# Fitting a helical minibinder to a DUF4252 protein

A surface that mixes hydrophobic side chains with charged ones poses a chemical problem: a binder must cover the first kind without stranding the second away from water. Our target, a DUF4252 domain-containing protein from the Chryseobacterium group, presents such a surface to a 74-residue minibinder.

Target sequence: MKIKVLLIVALFSFLNSYGQSFEKLLYSKKDKPTVLINKNIIANFELIEQIPDSKIIKMEVMKTAQKELDQYAKTYPNLGEYGLILVEMTFGKLDTKTQNEIRKFLDADTKTKIYIDGFLLMNEDYVIATKSIKEIEFISPNEQNLNEEKVINIWTLEKDRRLGDLKIDSKRLQKAL

Starting binder: SDDEEARALIPNAIADGLNAKAAERRRRGGPVDEEEYEKKLIKVIKKLIRLLENVTPENRDEVLAEVEEIVDEL

Every effect on binding described here, like every structure, comes from calculation rather than experiment.

The binder's first helix lies against target Pro33, Val61 and Lys63. Its second covers target Phe45, Ile56, Met59 and Ile85 and reaches the acidic Glu49 and Asp53. Each round mutates the running best, initially the starting binder.

## The first helix and the target strand

Round 1 introduces L18R, and predicted binding is much weaker. Binder Leu18 rests on target Val61, whereas arginine lies against target Glu60 and hydrogen-bonds to the Met59 backbone. The binder shifts, and its Asn12 loses a hydrogen bond to the target Thr64 backbone. The polar contacts apparently cannot replace hydrophobic packing.

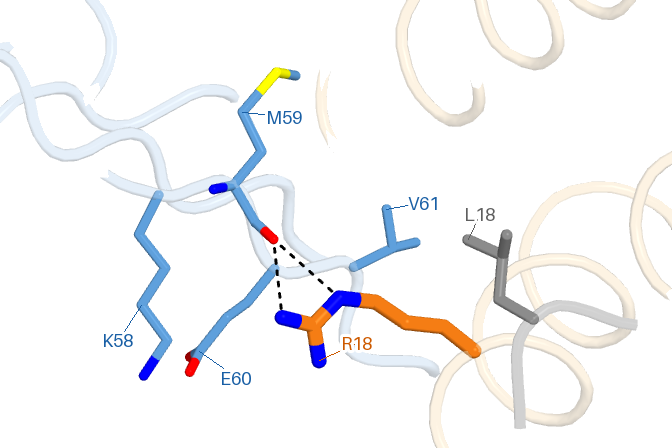
L18R near target Met59, Glu60 and Val61, with the old side chain gray, the new one orange and target residues blue. The close-ups each come from a single predicted structure, whose polar contacts are dashed; the text goes by what most predictions agree on, which may be fewer bonds.

In round 2, E4T/R7M/N12Y leaves predicted binding about the same. Binder Thr4 only grazes the target, Met7 trades a salt bridge with target Asp169 for packing on Asp31, and binder Tyr12 lies against target Lys63 and Thr64 without the backbone hydrogen bond. These exchanges may be minor or may cancel; none is kept.

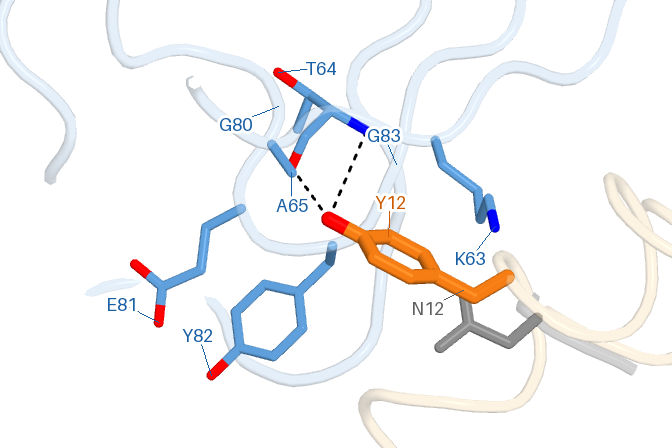
N12Y near target Lys63, Thr64 and Tyr82.

## The second helix beside target Asp53

Round 3, K46T, gives much weaker predicted binding. Binder Lys46 packs against target Ile48, hydrogen-bonds to the Ile48 and Ile51 backbones, and forms a salt bridge with Asp53. The variant cannot be placed reliably on the target, but short, neutral threonine is probably unable to reproduce this network.

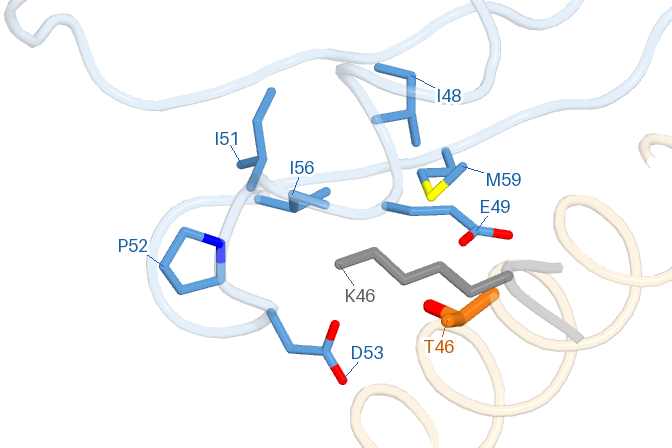
K46T superimposed on the earlier pose, near target Ile48, Ile51 and Asp53.

## The central hydrophobic surface

With A15G/L18A/R60A in round 4, predicted binding is far weaker. Binder positions 15 and 18 both leave target Val61, position 60 loses its salt bridge to target Asp165, and the binder moves. Glycine may also destabilize the helix, but the individual effects cannot be separated.

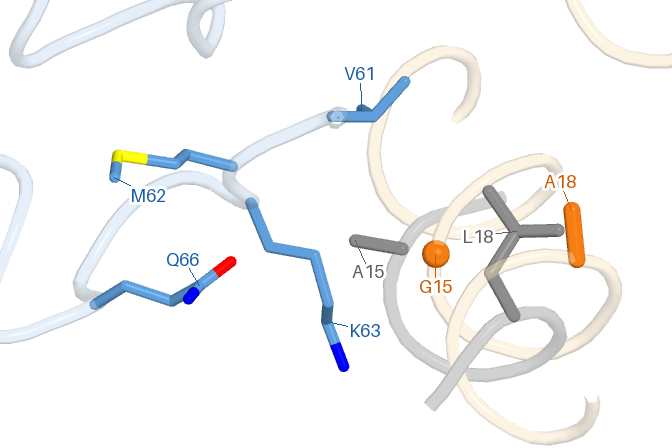
A15G and L18A near target Val61 and Lys63.

Round 5 combines I42V/I45E/I49A and makes predicted binding much weaker. The original isoleucines collectively cover target Phe45, Ile56, Met59, Val61 and Ile85. No dependable arrangement emerges for the variant. Placing a carboxylate against target Met59 and Val61 while trimming nearby side chains is a plausible cause.

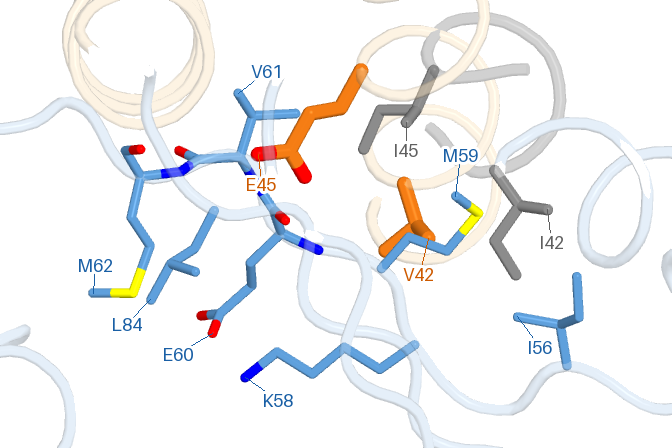
I45E and I42V superimposed on the earlier pose, near target Ile56, Met59 and Val61.

## Around target Asp31 and Pro33

Round 6 reverses a charge with R7E, and predicted binding is essentially unchanged. Binder Arg7 pairs with target Asp169, while glutamate finds no lasting partner, suggesting that this salt bridge contributes little. The starting binder remains the running best.

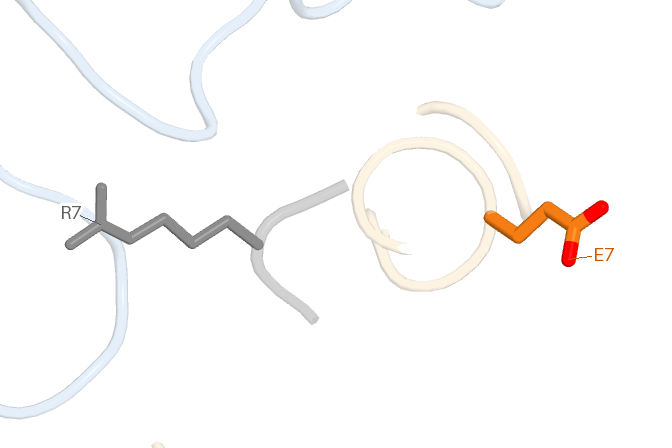
R7E with the old binder superimposed on the new pose and no target residue near enough to draw.

Round 7 introduces E4A/P11F/I42V, and predicted binding is stronger. Binder Pro11 touches only target Pro33; phenylalanine also reaches Val61, Met62, Lys63, Gly83 and Ile85. Binder Ala4 meets target Asp31, and binder Val42 adds target Asp53 and Lys58 to its neighbors. As the pose adjusts, binder Arg7 and Glu53 form salt bridges with target Asp31 and Lys32, respectively.

Burial of the aromatic ring is an attractive explanation, although no variant isolates it. Valine at 42 is evidently acceptable here, which directs suspicion in round 5 toward I45E and I49A. The triple mutant becomes the running best.

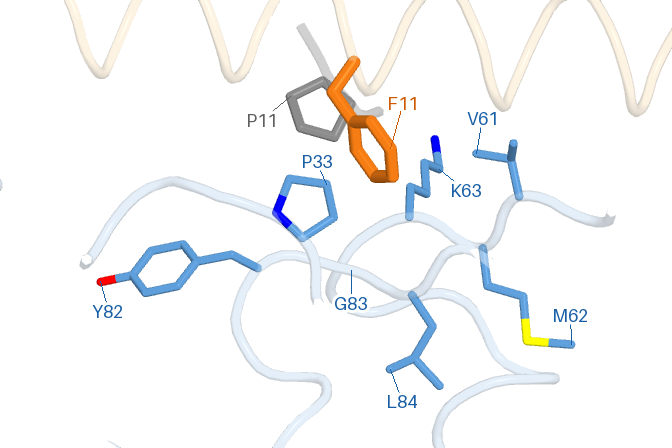
P11F among target Pro33, Val61, Met62, Lys63 and Gly83.

## The third helix

E62A, in round 8, makes no appreciable difference to predicted binding and is not retained. Neither side chain at binder position 62 maintains contact with the target, consistent with a position outside the interface.

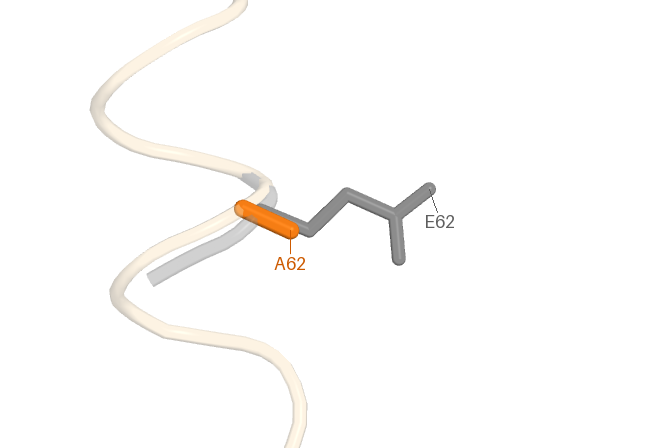
E62A, with no target residue near enough to draw.

## Along target Val61 and Lys63

Round 9 tests L18K, giving weaker predicted binding. Binder Lys18 gives up target Val61 for a salt bridge with Glu60, and binder Ile45 also loses Val61, although Ile14 and Ala15 gain contact with it. As with arginine, a polar partner seems a poor exchange for leucine's packing.

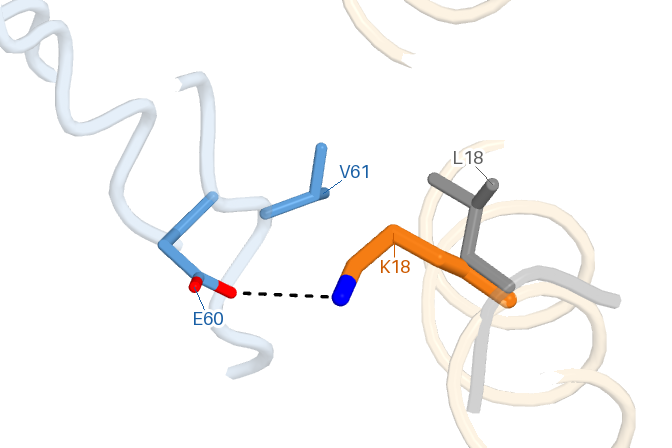
L18K beside target Glu60 and Val61.

After N12Q in round 10, predicted binding stays about level. Binder Asn12 rests against target Lys63, which the longer glutamine merely brushes. Together with round 2, this suggests a tolerant position. The running best keeps asparagine.

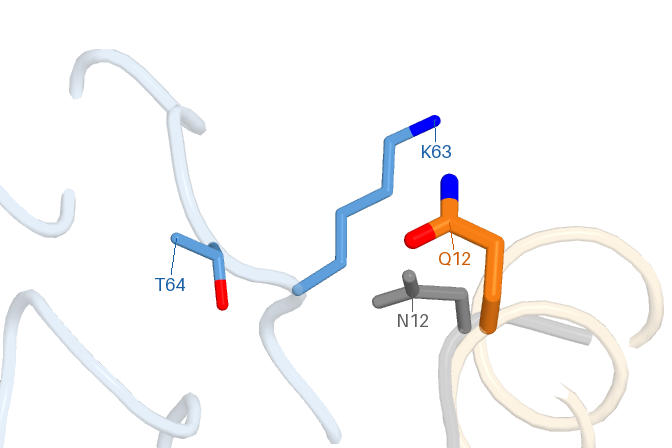
N12Q beside target Lys63 and Thr64.

## The flanks of the second helix

Round 11 applies E38W/I45M/E53R, and predicted binding becomes much weaker. Binder Trp38 loses the packing on target Lys58, while binder Met45 preserves contact with target Met59 and Val61. Binder Arg53 pairs with target Glu49 but forfeits glutamate's salt bridges to target Lys32 and Arg161, along with a backbone hydrogen bond to Arg161. Charge reversal beside these basic residues may be costly, though the other mutations could contribute.

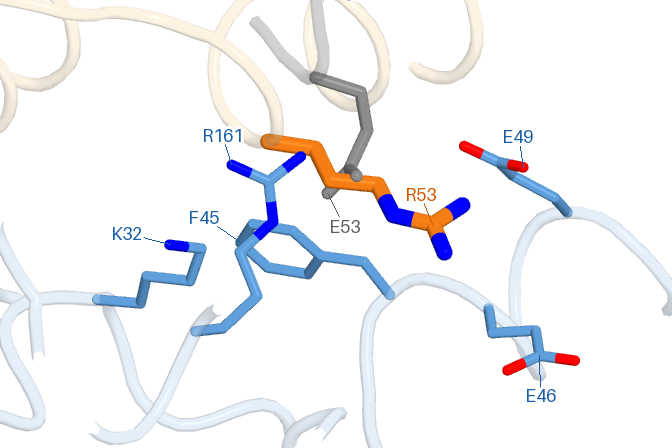
E53R among target Lys32, Phe45, Glu49 and Arg161.

N12D/V42L/E53T in round 12 also yields far weaker predicted binding. Binder Asp12 still touches target Lys63, but Leu42 loses target Lys58. Binder Thr53 retains the backbone hydrogen bond while losing the salt bridges and the packing on target Phe45. Both this round and the previous one remove binder Glu53, implicating it without proving its role.

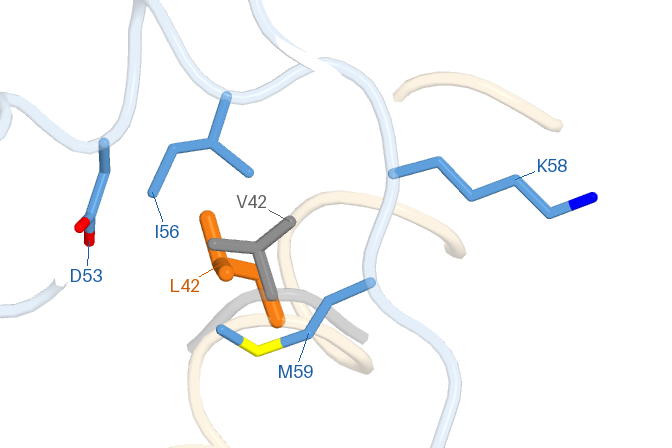
V42L among target Asp53, Ile56, Lys58 and Met59.

## The loops and rim

Round 13 makes the single mutation R7N, and predicted binding is stronger. Binder Arg7 forms a salt bridge with target Asp31; asparagine instead packs against that residue and hydrogen-bonds to its backbone. A short amide may suit this loop better than a flexible charged chain. The gain comes despite binder Glu53 losing its bridge to target Lys32, so that pairing appears dispensable. R7N joins the running best.

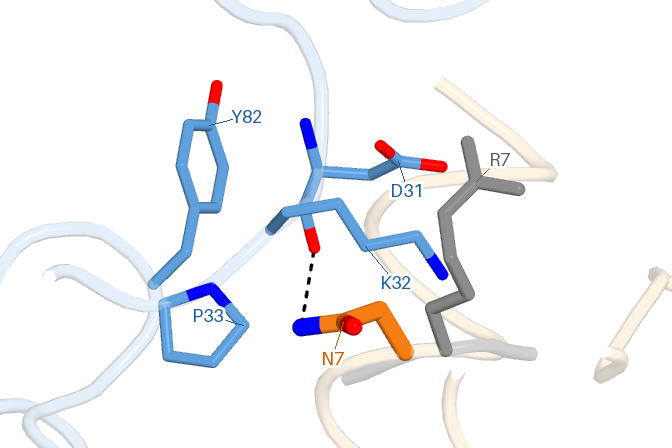
R7N beside target Asp31, Lys32 and Pro33.

In round 14, A8I/E38R/L41E leaves predicted binding much as it was. Binder Ile8 gains contact with target Tyr82, Arg38 only skims the target Lys58 that glutamate packed against, and binder position 41 stays out of contact. The mutations are not carried forward.

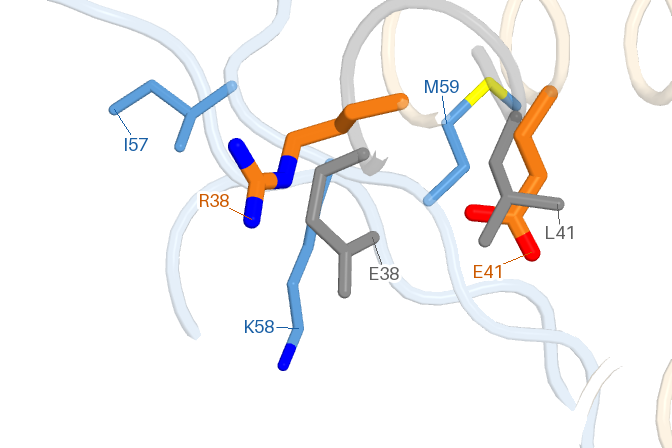
E38R and L41E near target Ile57, Lys58 and Met59.

Round 15, A8I/L41E/I70V, likewise produces little change in predicted binding. Binder Ile8 again meets target Tyr82, binder Glu41 grazes target Met59, and position 70 remains off the interface. Added contact at the rim does not necessarily help, and the running best stands.

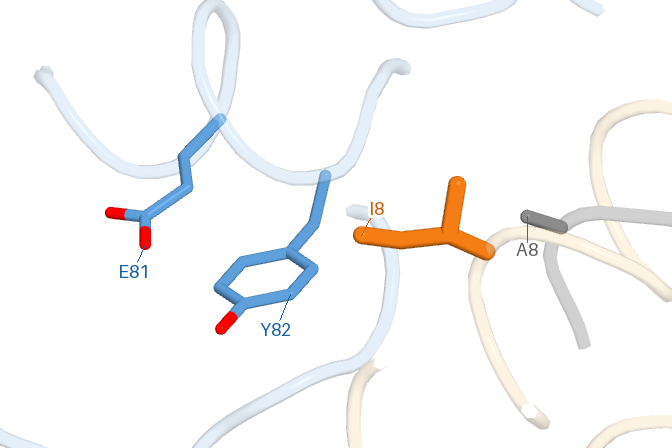
A8I beside target Glu81 and Tyr82.

## The backbone at target Ile48 and Ile51

With K46L in round 16, predicted binding is much weaker. Binder Leu46 keeps lysine's contact with target Met59 but loses the hydrogen bonds to the Ile48 and Ile51 backbones, the Asp53 salt bridge, and packing on Ile48 and Asp53. Since neither polar threonine nor hydrophobic leucine substitutes, the site probably needs both lysine's reach and its ammonium group.

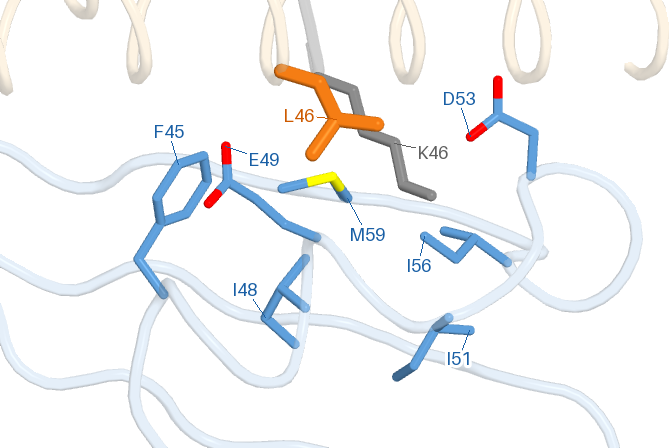
K46L among target Ile48, Ile51, Asp53 and Met59.

## The interface as a whole

The overall best design comes from round 13. It carries E4A/R7N/P11F/I42V, and its predicted binding is stronger than that of the starting binder.

Final binder: SDDAEANALIFNAIADGLNAKAAERRRRGGPVDEEEYEKKLVKVIKKLIRLLENVTPENRDEVLAEVEEIVDEL

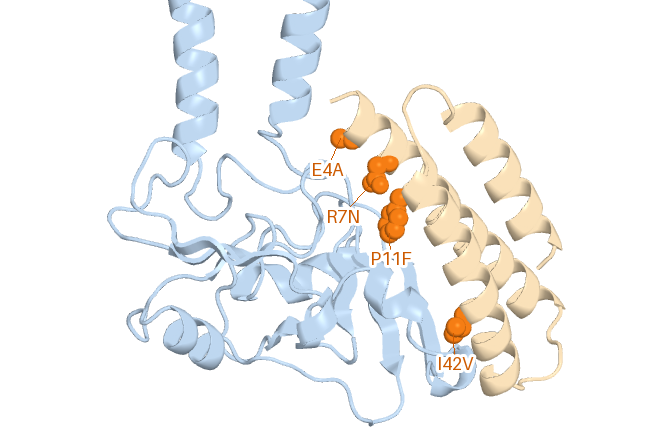
The final complex, with the target pale blue, the binder pale orange and the side chains changed by E4A/R7N/P11F/I42V as orange spheres.

The predictions favor a hydrophobic center. On the binder, this means Leu18 against target Val61, aliphatic side chains at 42, 45 and 49 over target Ile56, Met59, Phe45 and Ile85, and probably an aromatic ring at 11 between target Pro33 and the Val61 strand.

Around that center, they favor polar residues that take part in backbone hydrogen bonds: binder Lys46 at target Ile48 and Ile51, with its charge beside Asp53; binder Asn7 at target Asp31; and, less certainly, binder Glu53 beside target Arg161. Binder positions 8, 12, 41 and 62 appear permissive. The clearest changes to avoid are a positive charge at 18 and the loss of lysine at 46. The combined mutations also caution against charging or hollowing out the hydrophobic center.